The surface this antibody covers on the group 1 truncated hemoglobin of Minwuia thermotolerans is mostly helical, with arginines and acidic residues interspersed among hydrophobic side chains. The binder is an Fv, made of the variable domains of a heavy chain (HC) and a light chain (LC). Every structure and binding effect here is a computer prediction, not a measurement.

Target: MPSMYKRVGGAATVKRIVAEYHEGLSGVPYFSSRFENTDMEELADRHRRFLTWVLDGPAAFDSAEDRRRVAERRLPPEAFDGAMSVLRSVLDRHLGGSADIEHVMRAVQRREPLIVNPDDEDG

Starting design: VH: EVQLVESGGGLVQPKGSLKLSCAASGFTFSRHEMNWVRQAPGKGLEWVARILRRTYSYATYYADSVKDRFTISRDDSQSMLYLQMNNLKTEDTAMYYCVRTKETKIGLEYVFYFDYWGQGTLVTVSA VL: DIQMTQSTSSLSASLGDRVTISCRASQDIEKYLNWYQQKPDGTVKVLIYYANKLYSGVPSRFSGSGSGTDYSLTISNLEQEDIATYFCQQDYTQLTTFGGGTKLEIK

Folding the sequences together gives this model.
Amino acid sequence: MPSMYKRVGGAATVKRIVAEYHEGLSGVPYFSSRFENTDMEELADRHRRFLTWVLDGPAAFDSAEDRRRVAERRLPPEAFDGAMSVLRSVLDRHLGGSADIEHVMRAVQRREPLIVNPDDEDG
Amino acid sequence: EVQLVESGGGLVQPKGSLKLSCAASGFTFSRHEMNWVRQAPGKGLEWVARILRRTYSYATYYADSVKDRFTISRDDSQSMLYLQMNNLKTEDTAMYYCVRTKETKIGLEYVFYFDYWGQGTLVTVSA
Amino acid sequence: DIQMTQSTSSLSASLGDRVTISCRASQDIEKYLNWYQQKPDGTVKVLIYYANKLYSGVPSRFSGSGSGTDYSLTISNLEQEDIATYFCQQDYTQLTTFGGGTKLEIK
């Protein structure tokens, strides 16, 4: 059985997803102001490696440097909500089957602690 | 104290409809994905449907056996979970449980399991 | 869909025994596997999550092991209160599934 990475179209599909994901994020206020001072090529490369790793593709994303860089960019909960809405929209356009979308979203969901700052909501 | 209280079960004819409710209390309902799990008489557990938190746009998932016939929904302001069941079949006869997913951090990821189960509400589909 | 198989549907054992209940997944589920106990009165409780993590308040005589496609639940020093049906569950995908269950009886 082909891996999820191969089934979705491998590197070419990951590149398109990340590009469209970043385009969608530019419409979210939290991200648009921060992208002005960001090396977008470096960010896209990191996001492509992350997504490839999540899809069980040929990438590593668990080095100490990778974890440190993600931790530097961890999102507040509201920004994460916006990012997930964008990601789902992009996945809907690029993945034909709801089963593949479901697998990607669960894999991303399992990695929420890497992506999001701890909940700061007090009672 | 965490409580999940199901209601709305009963006797219904095939092709009929029924709506189940689950009142949640004792925890922050909006922070949990929620599920329906059923058990036919003398049979094992069968997961039926799942609805995610607002963070994941309340995305829904269904077992193939109920897809396109059942609709899971939630109302976070009232701490309620629902299951709309349409075009019921005799195979849908079961005890229906409202079930909370617990998210537990292991290293840098969440793992998921069902930590609280309601007492269930019985649905009988009989001609 | 990921199928979960518990090849033993019922098991008889004596008080004080060590019993092992097996669960096999139709594909690698990377330890995203949970174990549940259903008492005769219908009450369901989680015992083990992530293949081998003991849920809070569960007696230490329960343990889980496995990886890949093969998993097991072990009950050491069997007690009367352990009469129940035991279910494994994969949560690797959003389309979570249970095994068929293993009913444990005391002879």
């Amino acid at each position: 059985m082909p891996s999820m990475y191969k089934r979705v179209g491998g590197a070419a599909t990951v590149k398109r997803i990340v590009a469209e994901y970043h385009e969608g994020l530019s419409g979210v206020p939290y991200f648009s102001s921060r992208f002005e001072n960001t090396d977008m090529e470096e960010l896209a490369d990191r996001h492509r490696r992350f997504l490839t790793w999540v899809l069980d593709g040929p990438a590593a994303f668990d080095s100490a440097e990778d974890r440190r860089r993600v931790a530097e960019r961890r999102l507040p909960p509201e920004a994460f909500d916006g990012a997930m809405s964008v990601l789902r929209s992009v996945l809907d356009r690029h993945l034909g089957g709801s089963a593949d979308i479901e697998h990607v979203m669960r894999a991303v969901q399992r990695r929420e602690p890497l992506i999001v700052n701890p909940d700061d909501e007090d009672g | 104290e965490v409580q999940l209280v199901e209601s709305g079960g009963g006797l219904v004819q095939p092709k009929g409809s029924l709506k189940l409710s689950c009142a949640a209390s004792g925890f922050t309902f909006s922070r949990h994905e929620m599920n329906w799990v059923r058990q036919a008489p003398g049979k094992g557990l069968e997961w039926v449907a799942r609805i995610l938190r607002r963070t994941y746009s309340y995305a829904t998932y269904y077992a193939d056996s109920v897809k396109d016939r059942f609709t899971i929904s939630r109302d976070d302001s009232q701490s309620m979970l629902y299951l709309q069941m349409n075009n019921l079949k005799t195979e849908d006869t079961a005890m229906y449980y409202c079930v909370r997913t617990k998210e537990t951090k292991i290293g840098l990821e969440y793992v998921f399991y069902f930590d609280y189960w309601g007492q269930g509400t019985l649905v009988t589909v009989s001609a | 869909d990921i199928q979960m198989t518990q090849s033993t549907s019922s098991l008889s054992a004596s008080l004080g025994d060590r019993v092992t209940i097996s669960c096999r997944a139709s594909q690698d589920i990377e330890k995203y596997l949970n174990w549940y106990q259903q008492k005769p009165d219908g009450t369901v409780k989680v015992l083990i999550y992530y293949a081998n993590k003991l849920y809070s308040g569960v007696p230490s005589r329960f343990s889980g092991s496995g990886s890949g496609t093969d998993y097991s639940l072990t009950i050491s020093n069997l007690e009367q209160e352990d009469i129940a049906t035991y279910f494994c569950q994969q949560d690797y995908t959003q389309l979570t599934t249970f095994g068929g269950g293993t009913k444990l009886e005391i002879k």

Numbering runs sequentially along each chain, not by an antibody scheme, and residues without an HC or LC label are the target's. Each trial mutates the best design so far, the working design, and is compared with it.

Let's talk about HC T55L/LC T93S. The pair is predicted to help binding. HC T55 rests against F80 and D81 and hydrogen bonds to D81. Leucine keeps F80 and trades D81 for P77 and E112, while HC S57 picks up a hydrogen bond to D81. HC R53 also gains a salt bridge to E121, and HC Y56 settles against E112. LC 93 only grazes the target as either residue, so the heavy chain change seems the likelier contributor, though it isn't tested alone. Both mutations carry forward.

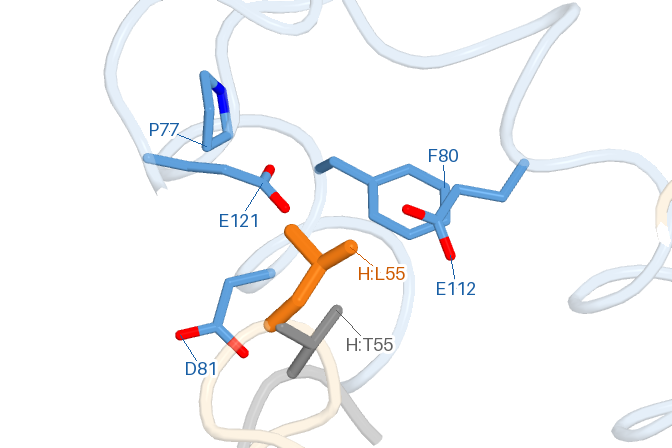
HC T55L near P77, F80, D81, E112 and E121, with the old side chain gray, the new one orange and target residues blue. Throughout, dashed lines are the polar contacts of just the one model drawn; a bond that most other predictions lack is treated as absent in the text.

For the HC L108E/LC D91I variant, we'd expect much weaker binding than the working design's. HC L108 lies against W53 and R67, and LC D91 forms a salt bridge with R106. The mutations add a charge at one site and remove one at the other, but the variant can't be placed reliably on the target, so the cause is unclear. Neither is kept.

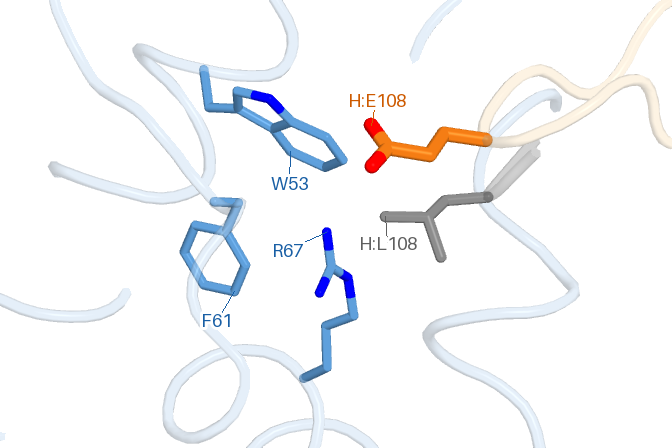
HC L108E, laid onto the earlier design's pose, near W53, F61 and R67.

The LC D91I/Q94F variant, set against the working design, is a stronger predicted binder. LC Q94 hydrogen bonds to E102, R106 and Q109. Phenylalanine gives up those bonds and lies against all three residues plus M105. LC I91 makes a backbone hydrogen bond to R106, which loses its salt bridges to both LC D91 and HC E33. Covering the methionine and the nonpolar stretches of its neighbors may be worth more than those polar contacts. Both mutations join the working design.

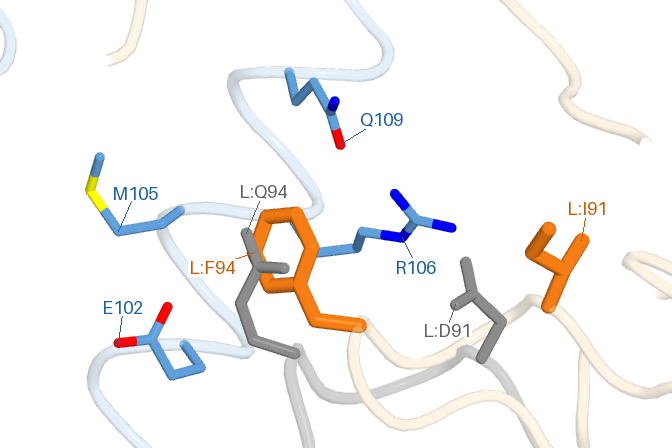
LC D91I/Q94F with E102, M105, R106 and Q109.

When HC L55G/F112A is introduced, the modelled complex is far weaker. HC L55 contacts P77, F80 and E112, while the HC F112 ring spans R106, Q109 and R110. No dependable structure emerges, but glycine and alanine presumably leave much of that surface uncovered. The working design stays as it is.

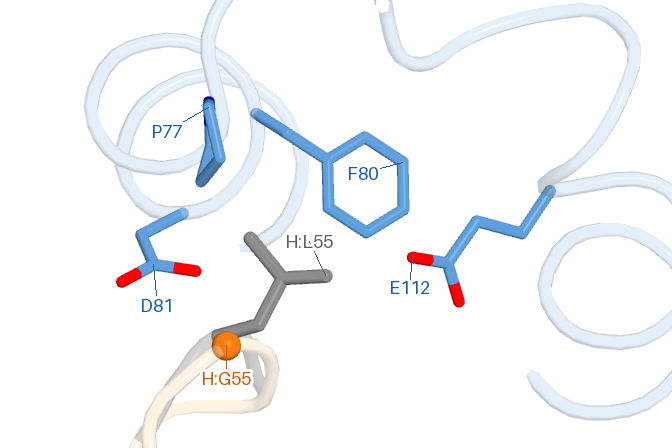
HC L55G with P77, F80, D81 and E112.

Next comes HC E109R/F112V, which is predicted to hurt binding badly. HC E109 forms a salt bridge with R111, so arginine would put like charges together, and valine offers much less surface than the HC F112 ring. Either could be responsible, and the new contacts are too uncertain to read. The pair is dropped.

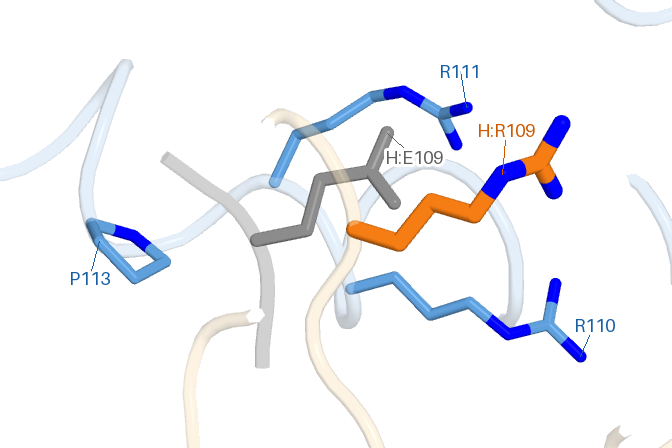
HC E109R, laid onto the earlier design's pose, near R110, R111 and P113.

For HC R31G/Y56F/Y110F with LC Y92D, we'd expect far weaker binding. HC R31 only brushes the target's acidic tail, but the tyrosines are well engaged. HC Y56 hydrogen bonds to E112, HC Y110 lies against E112 and P113, and LC Y92 rests on H103. With no trustworthy model of the complex, the loss can't be assigned to any one mutation, and none is kept.

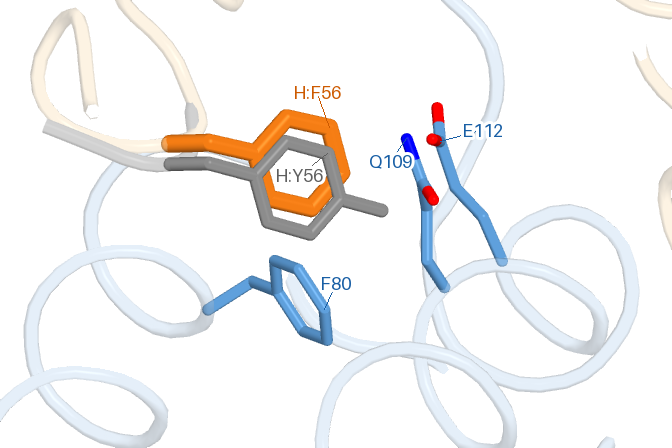
HC Y56F, laid onto the earlier design's pose, near F80, Q109 and E112.

Set against the working design, HC Y110L/LC Y32D is predicted to bind about equally well. Leucine preserves the tyrosine's backbone hydrogen bond to R110 and its contacts with E112 and P113, suggesting that HC 110 needn't be aromatic. LC 32 goes from lying against R110 to forming a salt bridge with it, while HC E103 ends up near the like-charged E112. Gains and costs may cancel, and the working design is unchanged.

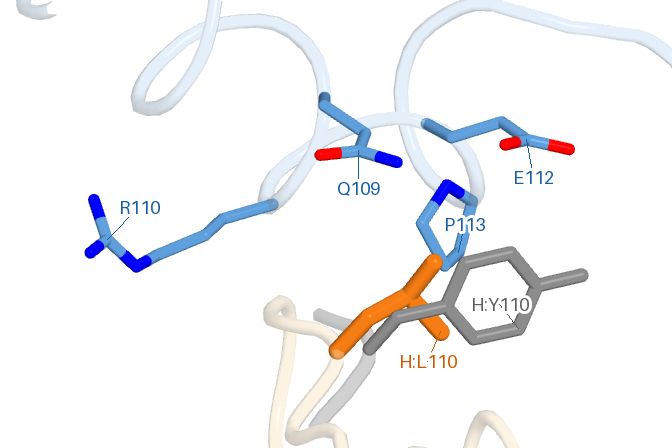
HC Y110L with Q109, R110, E112 and P113.

When HC R53K/Y56F is introduced, the complex is computed to be much weaker. Both original residues hold E112, the arginine by a salt bridge and the tyrosine by a hydrogen bond. Lysine keeps the charge with less reach, and phenylalanine lacks the hydroxyl. The variant's placement is unresolved, but these conservative swaps may undo a precise arrangement around E112. Both are discarded.

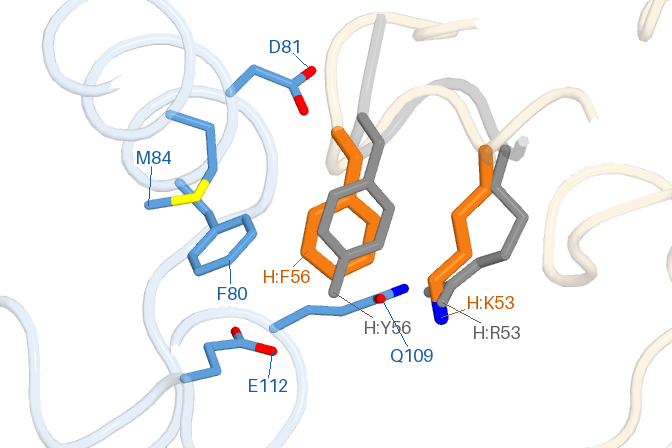
HC R53K/Y56F with F80, D81, M84, Q109 and E112.

Let's turn to HC E109W/LC S93W, which is predicted to hurt binding. HC 109 exchanges its salt bridge with R111 for contact with R110. LC 93, previously just skimming R106, now rests against H103. The added bulk apparently doesn't repay the lost charge pair, and neither tryptophan is kept.

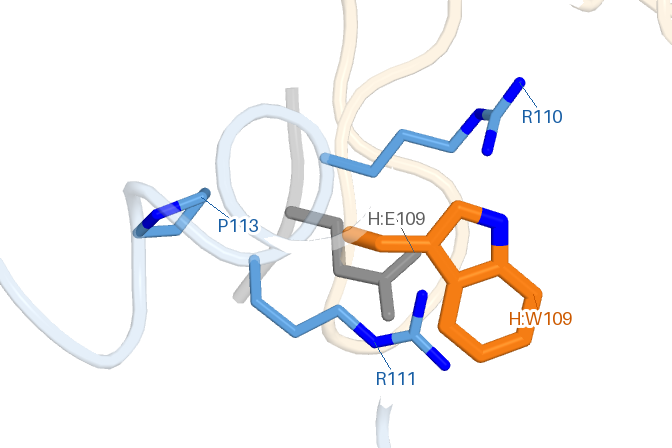
HC E109W with R110, R111 and P113.

For HC L55T/LC F94Q, which restores two starting residues, we'd expect much weaker binding. Threonine recovers its hydrogen bond to D81 but lets go of P77 and E112. Glutamine hydrogen bonds to R106 but loses the ring's contacts with M105 and Q109. Even with the HC E33 salt bridge to R106 restored, the lost packing seems to dominate. The working design stands.

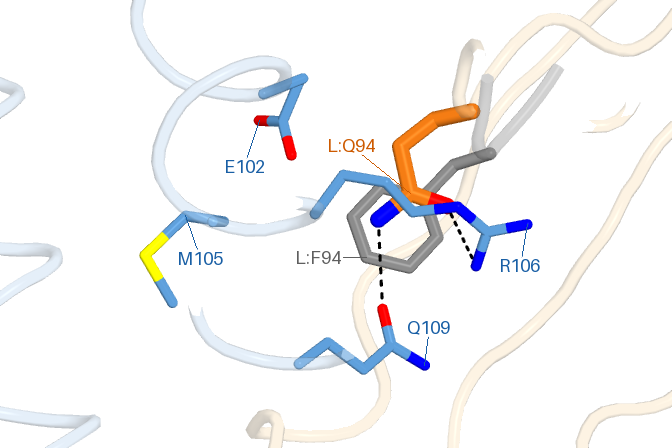
LC F94Q with E102, M105, R106 and Q109.

The HC Y56F/LC Y92F variant is a far weaker predicted binder than the working design. Only two hydroxyls are removed, yet no reliable complex results. LC Y92 bonds to R106 and R110 through its backbone, which phenylalanine retains, whereas HC Y56 needs its hydroxyl to bond to E112. That makes HC Y56F, now part of three large losses, the main suspect, although it has always had company. Neither mutation is kept.

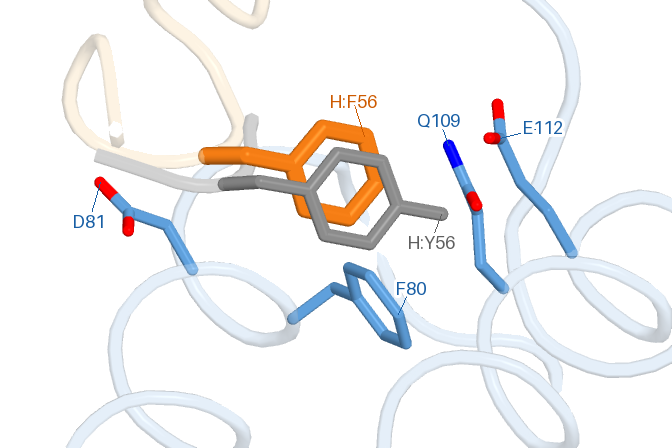
HC Y56F, laid onto the earlier design's pose, near F80, D81, Q109 and E112.

When HC L55F/L108D and LC Y32E/I91D are introduced together, the modelled complex is much weaker. A larger ring replaces the leucine beside P77 and F80, and acids replace residues touching R67 and L114 (HC 108), R110 (LC 32) and R106 (LC 91). Acids near arginines look reasonable, and without a credible structure the contacts don't explain the result. All four are set aside.

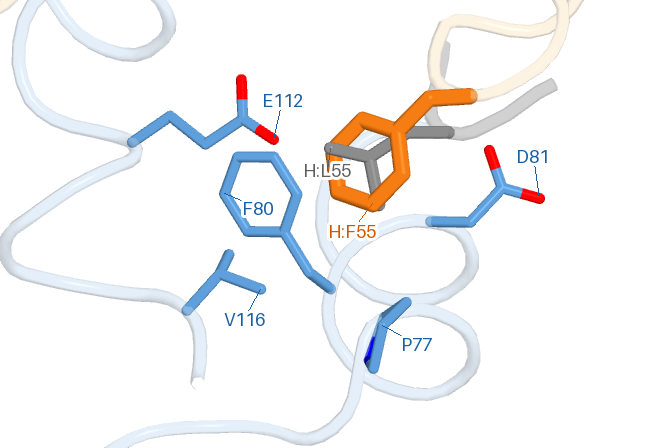
HC L55F with P77, F80, D81, E112 and V116.

Now consider HC L55T/L108E/Y110F with LC Y32E. This set is predicted to help binding. HC 108 leaves R67, stays against L114, and gains a salt bridge to R74 and a backbone hydrogen bond to L114. LC E32 keeps the tyrosine's contact with R110 and adds a salt bridge. HC F110 preserves the tyrosine's contacts, and HC T55 again trades P77 and E112 for D81.

The new charge pairs plausibly outweigh two like-charge approaches, HC E103 to E112 and HC E109 to D62. Still, each of these mutations has appeared in a losing combination, so context evidently matters. All four carry forward.

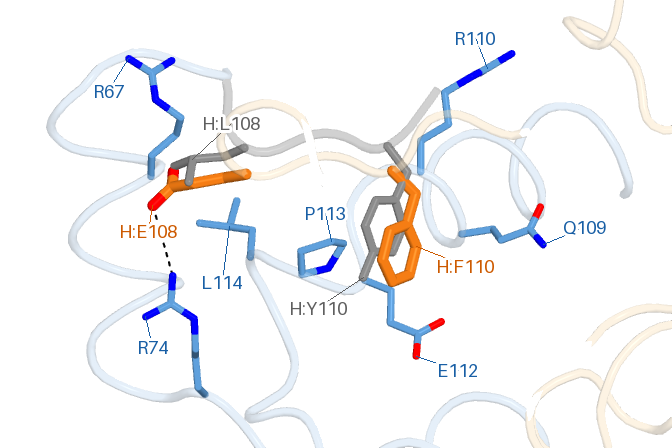
HC L108E/Y110F with R67, R74, R110, E112, P113 and L114.

For HC K105L/LC F94Q, we'd expect binding far weaker than the new working design's. HC 105 touches P113 as either residue, but glutamine at LC 94 holds only R106, giving up E102, M105 and Q109. HC E108 also switches from R74 to R67 and loses its backbone bond to L114. A second large loss involving LC F94Q points to the ring's importance, though HC K105L may contribute. The pair is rejected.

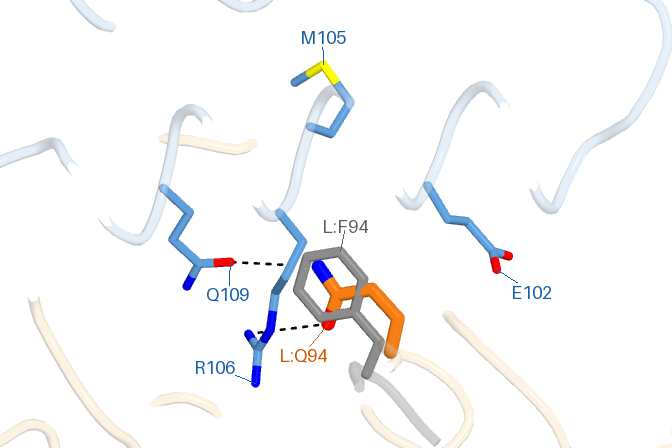
LC F94Q beside E102, M105, R106 and Q109.

The best design overall comes from the thirteenth trial and is predicted to bind far better than the start. It carries HC L108E/Y110F and LC Y32E/D91I/T93S/Q94F, with HC 55 back at its original threonine.

Final design: VH: EVQLVESGGGLVQPKGSLKLSCAASGFTFSRHEMNWVRQAPGKGLEWVARILRRTYSYATYYADSVKDRFTISRDDSQSMLYLQMNNLKTEDTAMYYCVRTKETKIGEEFVFYFDYWGQGTLVTVSA VL: DIQMTQSTSSLSASLGDRVTISCRASQDIEKELNWYQQKPDGTVKVLIYYANKLYSGVPSRFSGSGSGTDYSLTISNLEQEDIATYFCQQIYSFLTTFGGGTKLEIK

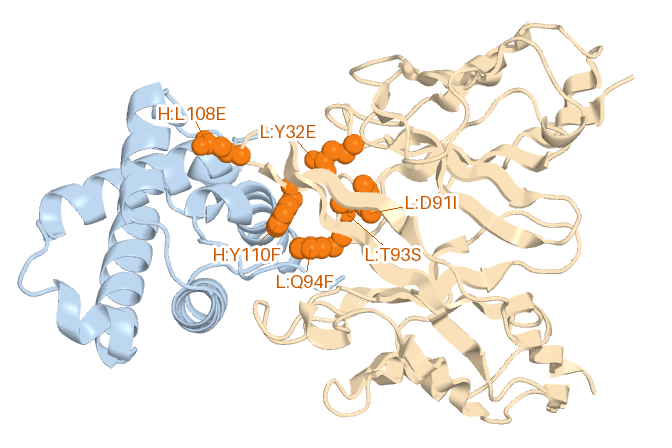
The whole final complex, with the target pale blue, the binder pale orange and side chains that differ from the start as orange spheres.

Against this target, the predictions favor aromatic rings along the helical stretch from E102 to R110: phenylalanine at LC 94, reaching M105, and at HC 112, across R106, Q109 and R110. They also favor keeping HC R53 and HC Y56 as polar partners for E112, and using glutamates at LC 32, HC 108 and HC 109 to meet R110, R74 and R111, respectively.

There is more latitude at HC 110, where tyrosine, phenylalanine and leucine all cover P113 and keep the backbone bond to R110. Threonine and leucine at HC 55 each appear in improved designs, and LC 91 can do without its charge when LC F94 is present. Because mutations always came in groups, these preferences are inferences. The changes the predictions most consistently discourage are shrinking HC F112, removing the HC Y56 hydroxyl, replacing the acid at HC 109 and returning LC F94 to glutamine.